# Nanobody variants against the RNA polymerase sigma factor SigM

Target, SigM from Bacilli: MNTEEVYQEYGDFIFKYLLTLTNNSQTAEELTQETFYQAIKSIDNFHNNGRAKFSTWLCAIAKNVWLQELHKEKKRKQLEESLQNEDTLSYHLEEEYFKKENKINFFKQAHQLDEKKREIIYLRLLGDLSFKEIGLIFGESENWARVTFYRAKQQLRKGGQKE

Starting nanobody (numbered sequentially along the chain): QVQLQESGGGLVQAGGSLRLSCAASGTDSRLLSAGWYRQAPGKEREFVAAINWPGITNYADSVKGRFTISRDNAKNTVYLQMNSLKPEDTAVYYCAVGKGGSIYDGAFDYWGQGTQVTVSS

Backbone model:
């Protein structure tokens, strides 16, 4: 695998995926770099797996990198929570990175979805992943992915009617 | 049904190395995660290391830098390379596998019978 070629082809896709998860462009950029680092370290698992296409495998790595970051954050919060209150970061960064692609209204509506539903919508509609592949990323069945996607689409249709 | 066959345990001097293997077979061999736990006499079983299908790893702090988990998907086998062994690594080591893809403690559905590792001082 040529590292630079892979990053040029998939870097933007992975960054935007992580942006849907983190809602923070700095964090998404950091996790994007970590994702490609882990992909290089794990490339033999891709070649010998046969379970998924490369983009799906990268998304699985990205999701795991993000979950590791969440695990670290939960541990740190438990240590800090005794006396502190936290501020919520701005939600406008996601819109900035999607403006030029004529997808701003889609992600405004998706903001109202819970995290899993936003994630499945991105993976299915923008990532062109099958429900089987989405299931692999979540560690769930194909049917679970299909049902969850259907629920997310229904919620978007109700929200879209107001527009 | 998943069957797990562990091997590679034994007696080794402190500072030595061992490699544990865990081969998975059975009707449900589409396993997304695999890991190793250990249990010393009189102690609770503790997490050692895990790896999932994309290749992401997690290690207990006590083994980081000394142990390496890897997998060979063609053989459906998971390995634990244990270097710089210490007497406190003495335990029964259990292979564990799961369908869910998690690399964290608590995510495993199937367990092996264990293999003894003894590190002499």
């Amino acid at each position: 695998m040529n590292t630079e070629e892979v990053y040029q082809e998939y870097g933007d896709f992975i960054f935007k995926y992580l942006l849907t998860l983190t809602n923070n462009s700095q964090t998404a950029e950091e996790l994007t770099q970590e994702t490609f680092y882990q992909a290089i370290k794990s490339i033999d698992n891709f070649h010998n797996n046969g379970r998924a296409k490369f983009s799906t495998w990268l998304c699985a790595i990205a999701k795991n990198v993000w979950l590791q970051e969440l695990h670290k954050e939960k541990k740190r919060k438990q240590l800090e929570e005794s006396l502190q209150n936290e501020d919520t970061l701005s939600y406008h960064l996601e819109e900035e990175y999607f403006k030029k692609e004529n997808k701003i209204n889609f992600f405004k509506q998706a903001h109202q979805l819970d995290e899993k539903k936003r994630e499945i919508i991105y993976l299915r509609l923008l990532g062109d992943l099958s429900f089987k592949e989405i299931g692999l990323i979540f560690g769930e069945s194909e049917n679970w992915a299909r049902v969850t996607f259907y629920r997310a689409k229904q919620q978007l249709r109700k929200g879209g009617q107001k527009e | 049904q998943v069957q797990l066959q562990e091997s590679g345990g034994g007696l080794v001097q402190a500072g030595g190395s061992l490699r544990l293997s865990c081969a998975a077979s059975g009707t449900d061999s589409r396993l997304l995660s695999a890991g190793w736990y250990r249990q010393a006499p009189g102690k609770e079983r503790e997490f050692v290391a895990a790896i999932n299908w994309p290749g992401i790893t997690n290690y207990a702090d006590s083994v980081k830098g000394r142990f390496t988990i890897s997998r060979d998907n063609a053989k459906n086998t998971v390995y634990l390379q244990m270097n710089s062994l210490k007497p406190e690594d003495t335990a029964v080591y259990y292979c564990a596998v799961g369908k869910g893809g998690s690399i964290y403690d608590g995510a495993f559905d199937y367990w092996g019978q264990g293999t003894q590792v003894t590190v002499s001082s």

All structures and binding outcomes below are in silico predictions from a model's assessment of the interface, not measurements.

## 1. Arg30Phe/Pro54Arg

Binder Arg30 (CDR1) had no persistent target contact, whereas Pro54 (CDR2) lay against target Ala60 and Ile61 and hydrogen-bonded through its backbone to Trp57. Under these mutations, predicted affinity fell sharply. No reliable complex was modelled, possibly because a long, charged arginine suited the nonpolar proline site poorly.

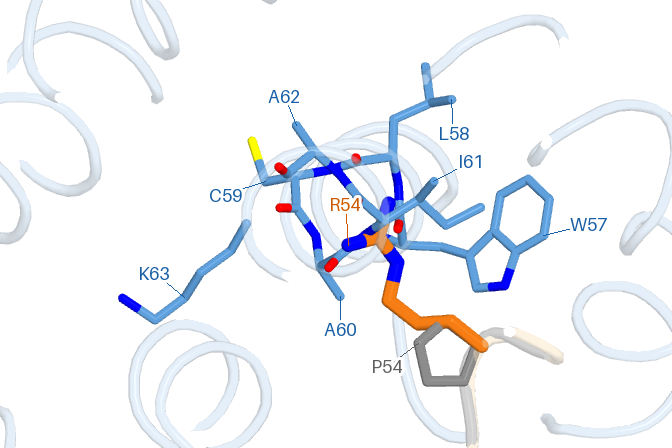
Pro54Arg overlaid on the parent pose near target Trp57, Ala60 and Ile61, with the old side chain gray, the new one orange and target residues blue. The close-ups each come from a single predicted structure, whose polar contacts are dashed; the text goes by what most predictions agree on, which may be fewer bonds.

## 2. Pro54Asn/Ile56Glu

Pro54 was mutated together with Ile56 (CDR2), which rested on target Gln38, Ile61 and Asn64. Predicted binding went down steeply, and the binder's placement became uncertain. Both mutations put polar groups beside target Ile61, which may have been costly.

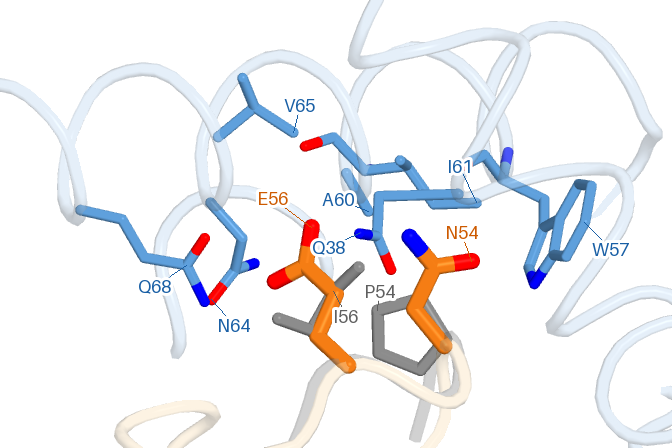
Pro54Asn/Ile56Glu overlaid on the parent pose near target Gln38, Trp57, Ile61 and Asn64.

## 3. Ser29Gly/Thr57Pro

Binder Ser29 (CDR1) only grazed target Arg51, and binder Thr57 (CDR2) made no lasting contact. The pair was likely a setback for binding, and yielded no dependable pose. The contacts did not explain this, although glycine and proline can both alter loop conformation.

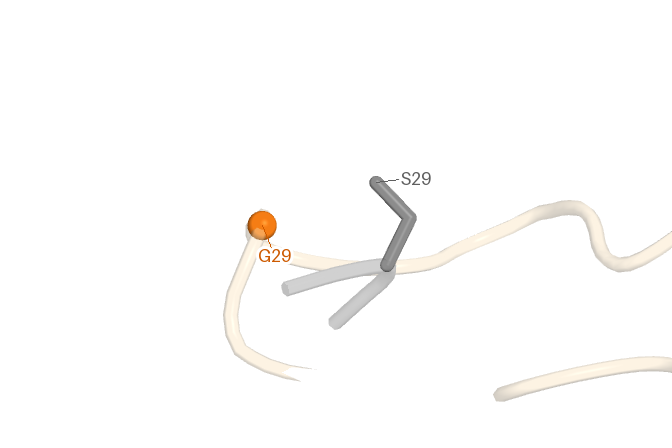
Ser29Gly overlaid on the parent pose, with no target residue near enough to draw.

## 4. Arg30Phe/Tyr104Trp

Arg30 had no stable partner, while Tyr104 (CDR3) lay against target Gln68 and His71. The predicted effect on binding, judged against the parent sequence, was an improvement, and both mutations were carried forward. Phe30 now met target Arg51, and Trp104 kept the tyrosine's partners. An aromatic ring plausibly suited Arg51 better than another positive charge, though the larger ring at 104 may also have contributed.

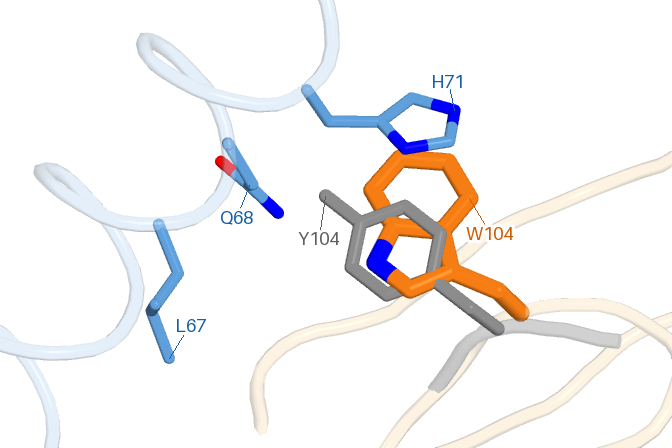
Tyr104Trp beside target Leu67, Gln68 and His71.

## 5. Phe30Trp/Trp53Phe

Phe30 contacted target Arg51. Trp53 (CDR2) sat among target Asn49, Ala52, Trp57, Ala60 and Leu136, and hydrogen-bonded to the Leu136 backbone. With these mutations, computed affinity dropped markedly, and no convincing pose remained. Phenylalanine lacks the bulk and ring NH of tryptophan, but crowding at position 30 could not be excluded.

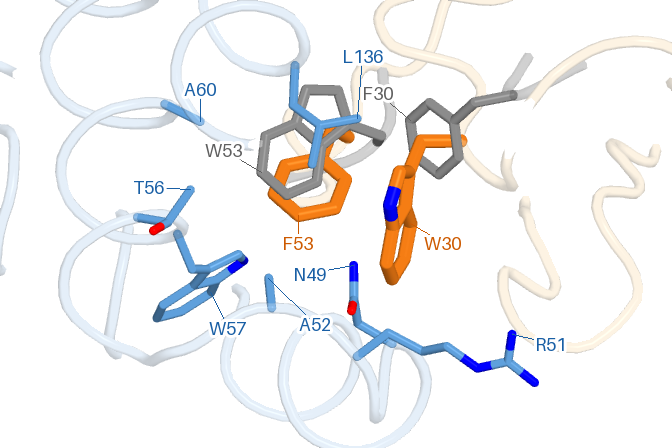
Phe30Trp/Trp53Phe near target Arg51, Ala52, Trp57, Ala60 and Leu136.

## 6. Trp53Phe/Gly100Asp

The same Trp53 mutation was paired with one at Gly100 (CDR3), which brushed target Phe138 and Gly139. Expected binding went far down, again without a well-defined complex. The repeated result pointed to a need for tryptophan at 53, although the new charge at 100 may have added a penalty.

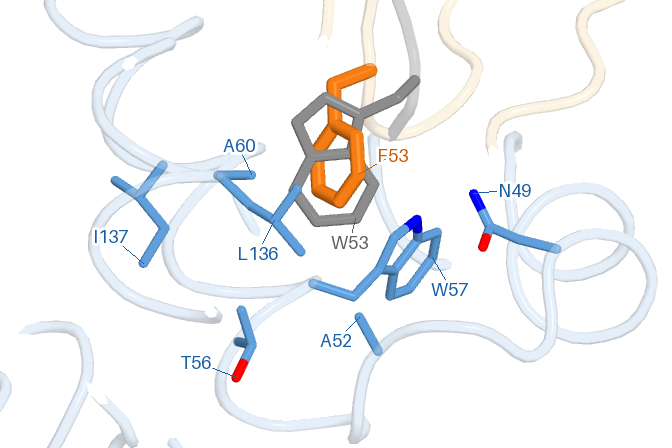
Trp53Phe near target Ala52, Trp57, Ala60 and Leu136.

## 7. Asn52Ser/Gly101Tyr

Binder Asn52 (CDR2) hydrogen-bonded to target Asn64, which Gly101 (CDR3) approached only marginally. This variant was predicted to be an improvement and became the parent sequence. Ser52 preserved the hydrogen bond. Tyr101 spread over target Lys63, Asn64, Leu67 and Ile137 and hydrogen-bonded to the Ile137 backbone. Pro54 gained packing on target Trp57, while Trp53 lost its packing on Leu136. The tyrosine probably covered surface that glycine had left open, though its effect was not isolated.

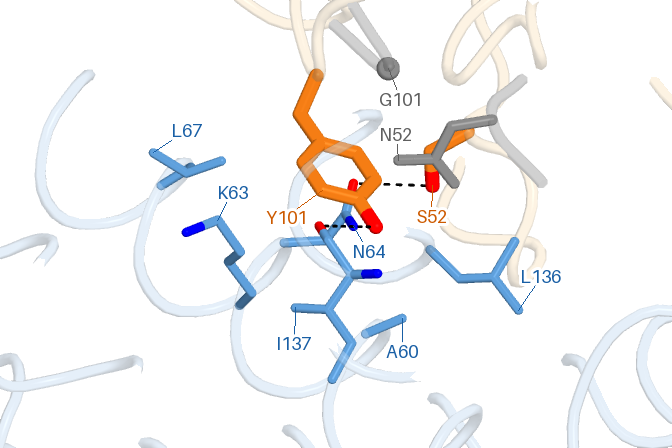
Asn52Ser/Gly101Tyr beside target Lys63, Asn64, Leu67 and Ile137.

## 8. Ser52Thr/Ile56Leu

Ser52 hydrogen-bonded to target Asn64, and Ile56 contacted Gln38, Ile61 and Asn64. The modelled effect on binding was a reduction relative to the parent sequence. Leu56 kept the same partners, and Thr52 pressed on Asn64 while retaining the hydrogen bond. Tyr101, however, lost target Leu67 and its bond to the Ile137 backbone. The added methyl group at 52 may have disturbed the fit around Asn64.

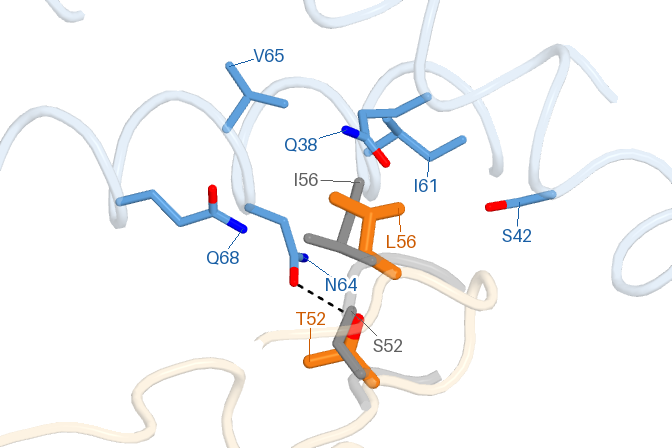
Ser52Thr/Ile56Leu near target Gln38, Ile61 and Asn64.

## 9. Pro54Met/Ile56Leu

Pro54 lay on target Trp57, Ala60 and Ile61, with Ile56 sharing Ile61. Under this pair, predicted affinity declined severely, and the binder could not be placed reliably. Since methionine is also nonpolar, the site may have required the compact shape or rigid backbone of proline.

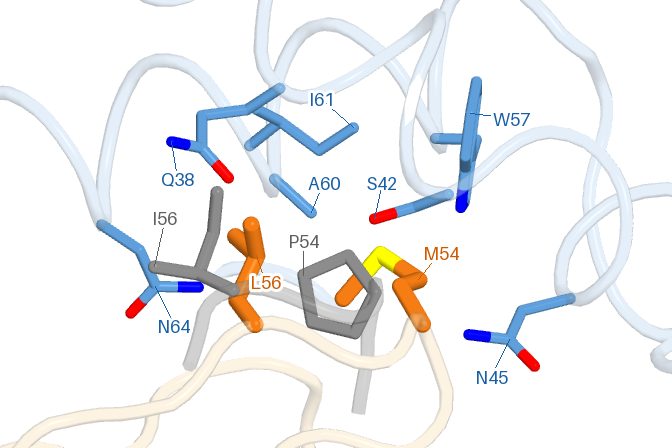
Pro54Met/Ile56Leu near target Gln38, Trp57, Ala60 and Ile61.

## 10. Leu32Arg/Asp105Tyr

Leu32 (CDR1) rested on target Gly139, and Asp105 (CDR3) had no consistent partner. Computed binding went down substantially. Arg32 still met Gly139, Tyr105 reached target Leu67 and Leu70, and Tyr101 gained Phe138. These added contacts did not account for the decline; one possibility was that the binder's shift toward positive charge suited the nearby basic target residues poorly.

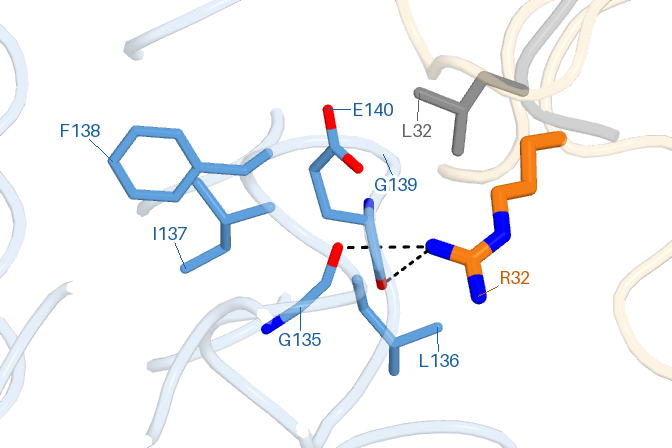
Leu32Arg beside target Leu136, Phe138, Gly139 and Glu140.

## 11. Trp53Arg/Asp105Ser

Trp53 contacted target Ala52, Trp57 and Ala60, while Asp105 had no regular contact. The combination was likely a major setback for binding and gave no trustworthy pose. Arginine would bring a charge into a largely nonpolar site, although removing Asp105 may also have mattered.

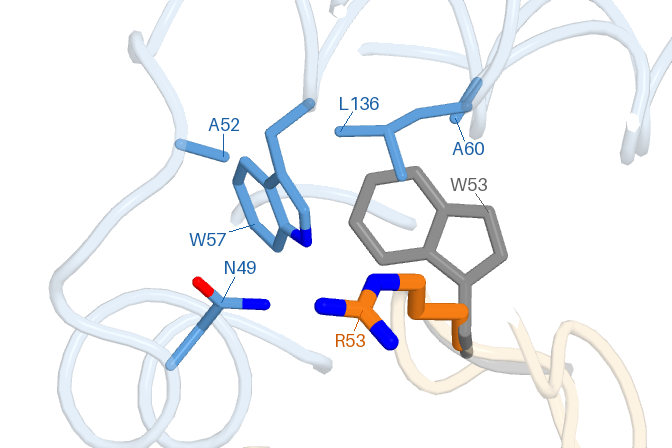
Trp53Arg near target Ala52, Trp57, Ala60 and Leu136.

## 12. Phe30Asp/Pro54Met

In the parent sequence, Phe30 touched target Arg51 and Leu136, and Pro54 covered Trp57, Ala60 and Ile61. The predicted effect on binding was a large reduction, with the complex left unresolved. Aspartate might have paired with Arg51, but any such benefit apparently did not offset losing the aromatic ring and the proline.

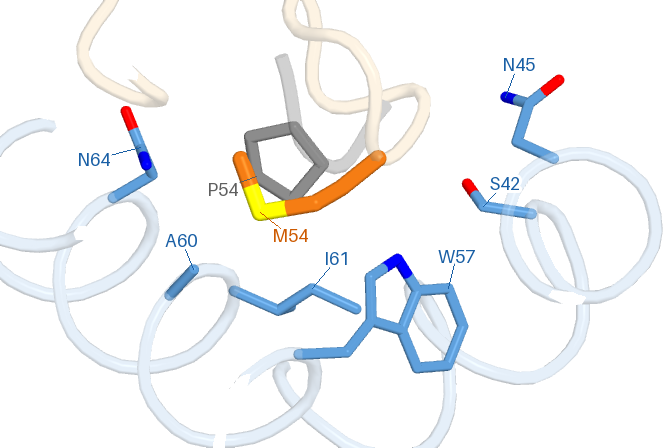
Pro54Met near target Trp57, Ala60 and Ile61.

## 13. Ser52Arg/Tyr101Leu

Ser52 hydrogen-bonded to target Asn64. Tyr101 spanned target Lys63, Asn64, Leu67 and Ile137 and bonded to the Ile137 backbone. With both replaced, modelled affinity moved far downward, and no credible pose emerged. Arginine was probably too large for position 52, and leucine lacked the reach and hydroxyl of tyrosine.

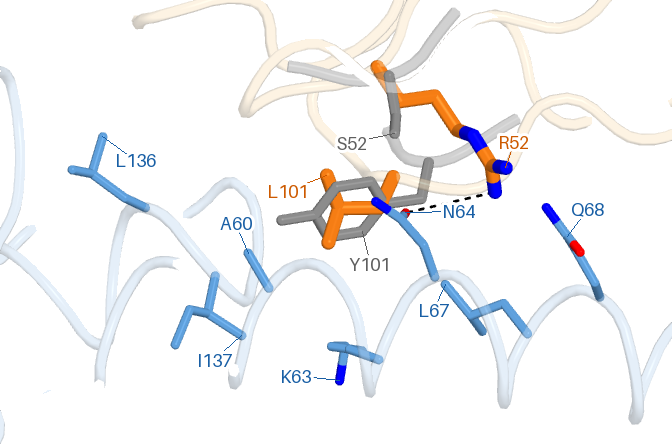
Ser52Arg/Tyr101Leu near target Lys63, Asn64, Leu67 and Ile137.

## 14. Pro54Leu/Ile103Val

Pro54 occupied its site on target Trp57, Ala60 and Ile61, whereas Ile103 (CDR3) made only glancing contact with Asn64. Predicted binding went down sharply, and the pose was again uncertain. Given the conservative change at 103, loss of the proline was the likelier cause.

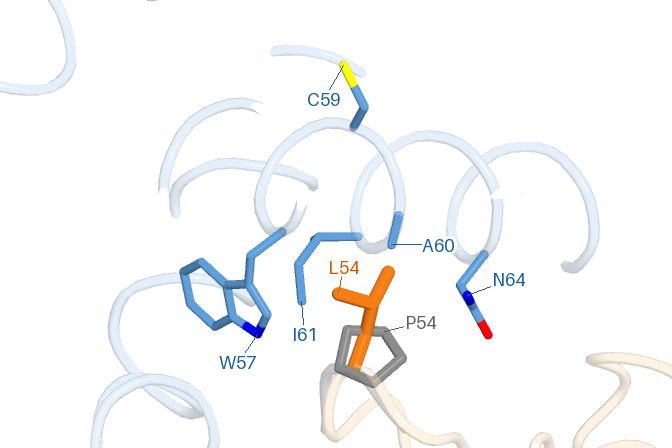
Pro54Leu overlaid on the parent pose near target Trp57, Ala60 and Ile61.

## 15. Ser102Ile/Trp104Glu

Ser102 (CDR3) had no sustained contact, while Trp104 lay on target Leu67, Gln68 and His71. This pair was likely an improvement in binding and was carried forward. Ile102 took over that surface, and Glu104 formed a hydrogen bond to target His71 and a salt bridge with Lys75. Trp53 regained target Leu136, although it and Pro54 stopped packing on Trp57. The mutations appeared complementary, with isoleucine supplying nonpolar cover and glutamate matching the basic residues farther along the helix.

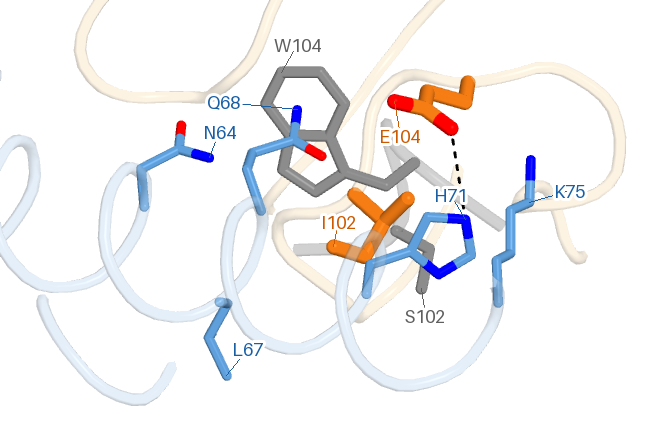
Ser102Ile/Trp104Glu beside target Leu67, Gln68, His71 and Lys75.

## 16. Leu31Phe/Ile56Leu

Leu31 (CDR1) had no persistent contact, and Ile56 met target Gln38, Ile61 and Asn64. The computed effect on binding was an improvement, making this the new parent sequence. Phe31 likewise found no steady partner and Leu56 kept the same ones, but Glu104 and the Ile103 backbone gained hydrogen bonds to target Gln68. Any benefit therefore seemed indirect. Ile56Leu had also appeared in variants 8 and 9, so it could not be credited alone.

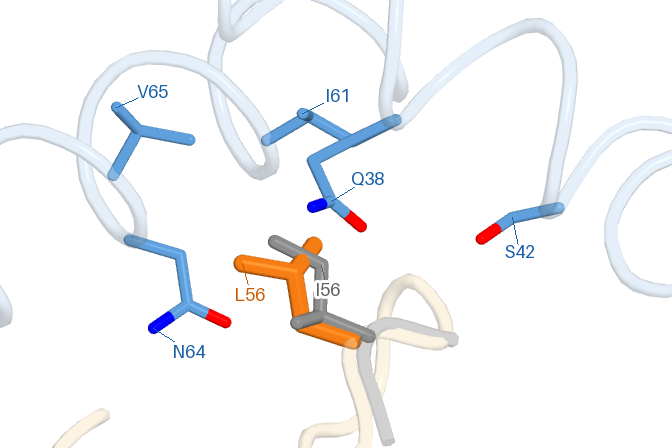
Ile56Leu beside target Gln38, Ile61 and Asn64.

## 17. Tyr101Ser/Ile102Gly

Tyr101 contacted target Ala60, Lys63, Asn64, Leu67 and Ile137, with hydrogen bonds to Asn64 and the Ile137 backbone. Ile102 covered target Leu67, Gln68 and His71. Under these mutations, predicted affinity fell steeply, leaving no well-supported pose. Shortening both side chains presumably removed much of the CDR3 binding surface.

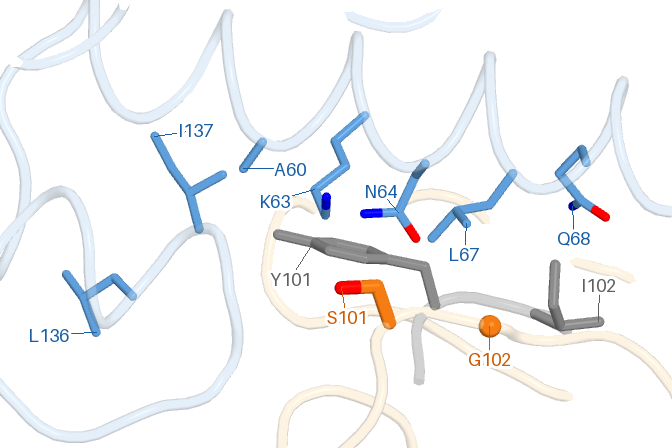
Tyr101Ser/Ile102Gly near target Asn64, Leu67, Gln68 and Ile137.

## 18. Leu56Ile/Tyr101Ser

Leu56 rested on target Gln38, Ile61 and Asn64, while Tyr101 bridged the Ala60–Leu67 stretch and Ile137. Expected binding went down greatly. Ser101 retained only Leu67, and Ile56 lost Gln38. Ile102 left target His71, and the backbone hydrogen bonds from Ile103 to target Gln68 and from framework Asn73 to target Asn49 disappeared. Trp53 recovered its bond to the Leu136 backbone and Pro54 its packing on Trp57, evidently without compensating. Because earlier parent sequences had accommodated Ile56, losing the tyrosine was probably the main cause.

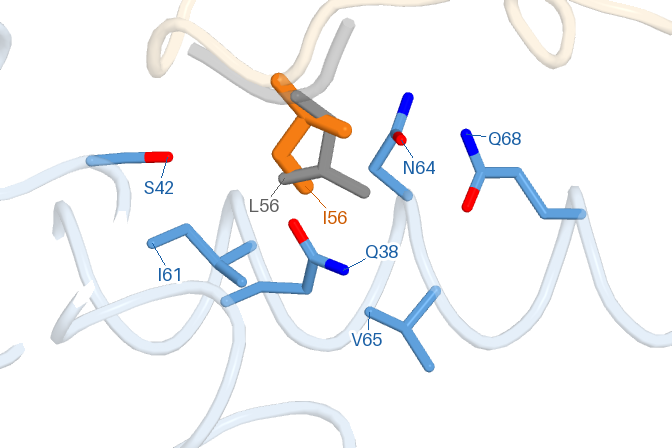
Leu56Ile beside target Gln38, Ile61 and Asn64.

## Final design and target preferences

Variant 16 was the best overall: QVQLQESGGGLVQAGGSLRLSCAASGTDSFFLSAGWYRQAPGKEREFVAAISWPGLTNYADSVKGRFTISRDNAKNTVYLQMNSLKPEDTAVYYCAVGKGYIIEDGAFDYWGQGTQVTVSS

It differed from the starting nanobody by Arg30Phe/Leu31Phe/Asn52Ser/Ile56Leu/Gly101Tyr/Ser102Ile/Tyr104Glu and was predicted to bind far better, with a confidently modelled interface.

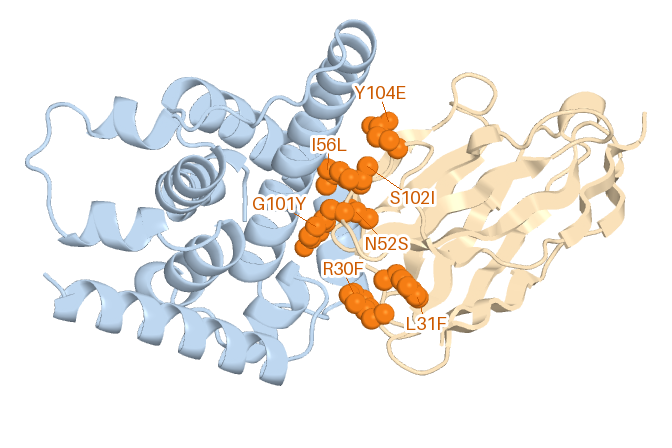
The final complex, with the target pale blue, the binder pale orange and side chains that differ from the start shown as orange spheres.

The predictions favored an interface carried by CDR2 and CDR3 along the target helix from Trp57 to His71. In CDR2, they favored a small hydrogen-bonding residue at 52 for target Asn64, tryptophan at 53 for Ala52, Ala60 and Leu136, proline at 54 for Ala60 and Ile61, and a branched aliphatic residue at 56. The backbone of Pro54 and Gly55 added hydrogen bonds to target Ser42, Asn45 and Trp57.

In CDR3, the preferred arrangement was tyrosine at 101 reaching target Ile137, a nonpolar residue at 102 over Leu67, and glutamate at 104 beside Gln68 and His71. At the periphery, Phe30 met target Arg51 and Leu32 met Gly139.

The predictions argued against replacing Trp53 or Pro54, shrinking Tyr101, enlarging Ser52, and placing charged side chains in the CDR2 contact patch. Variants that removed Asp105 also fared poorly. Because every variant carried two mutations, these preferences for individual positions remained inferences.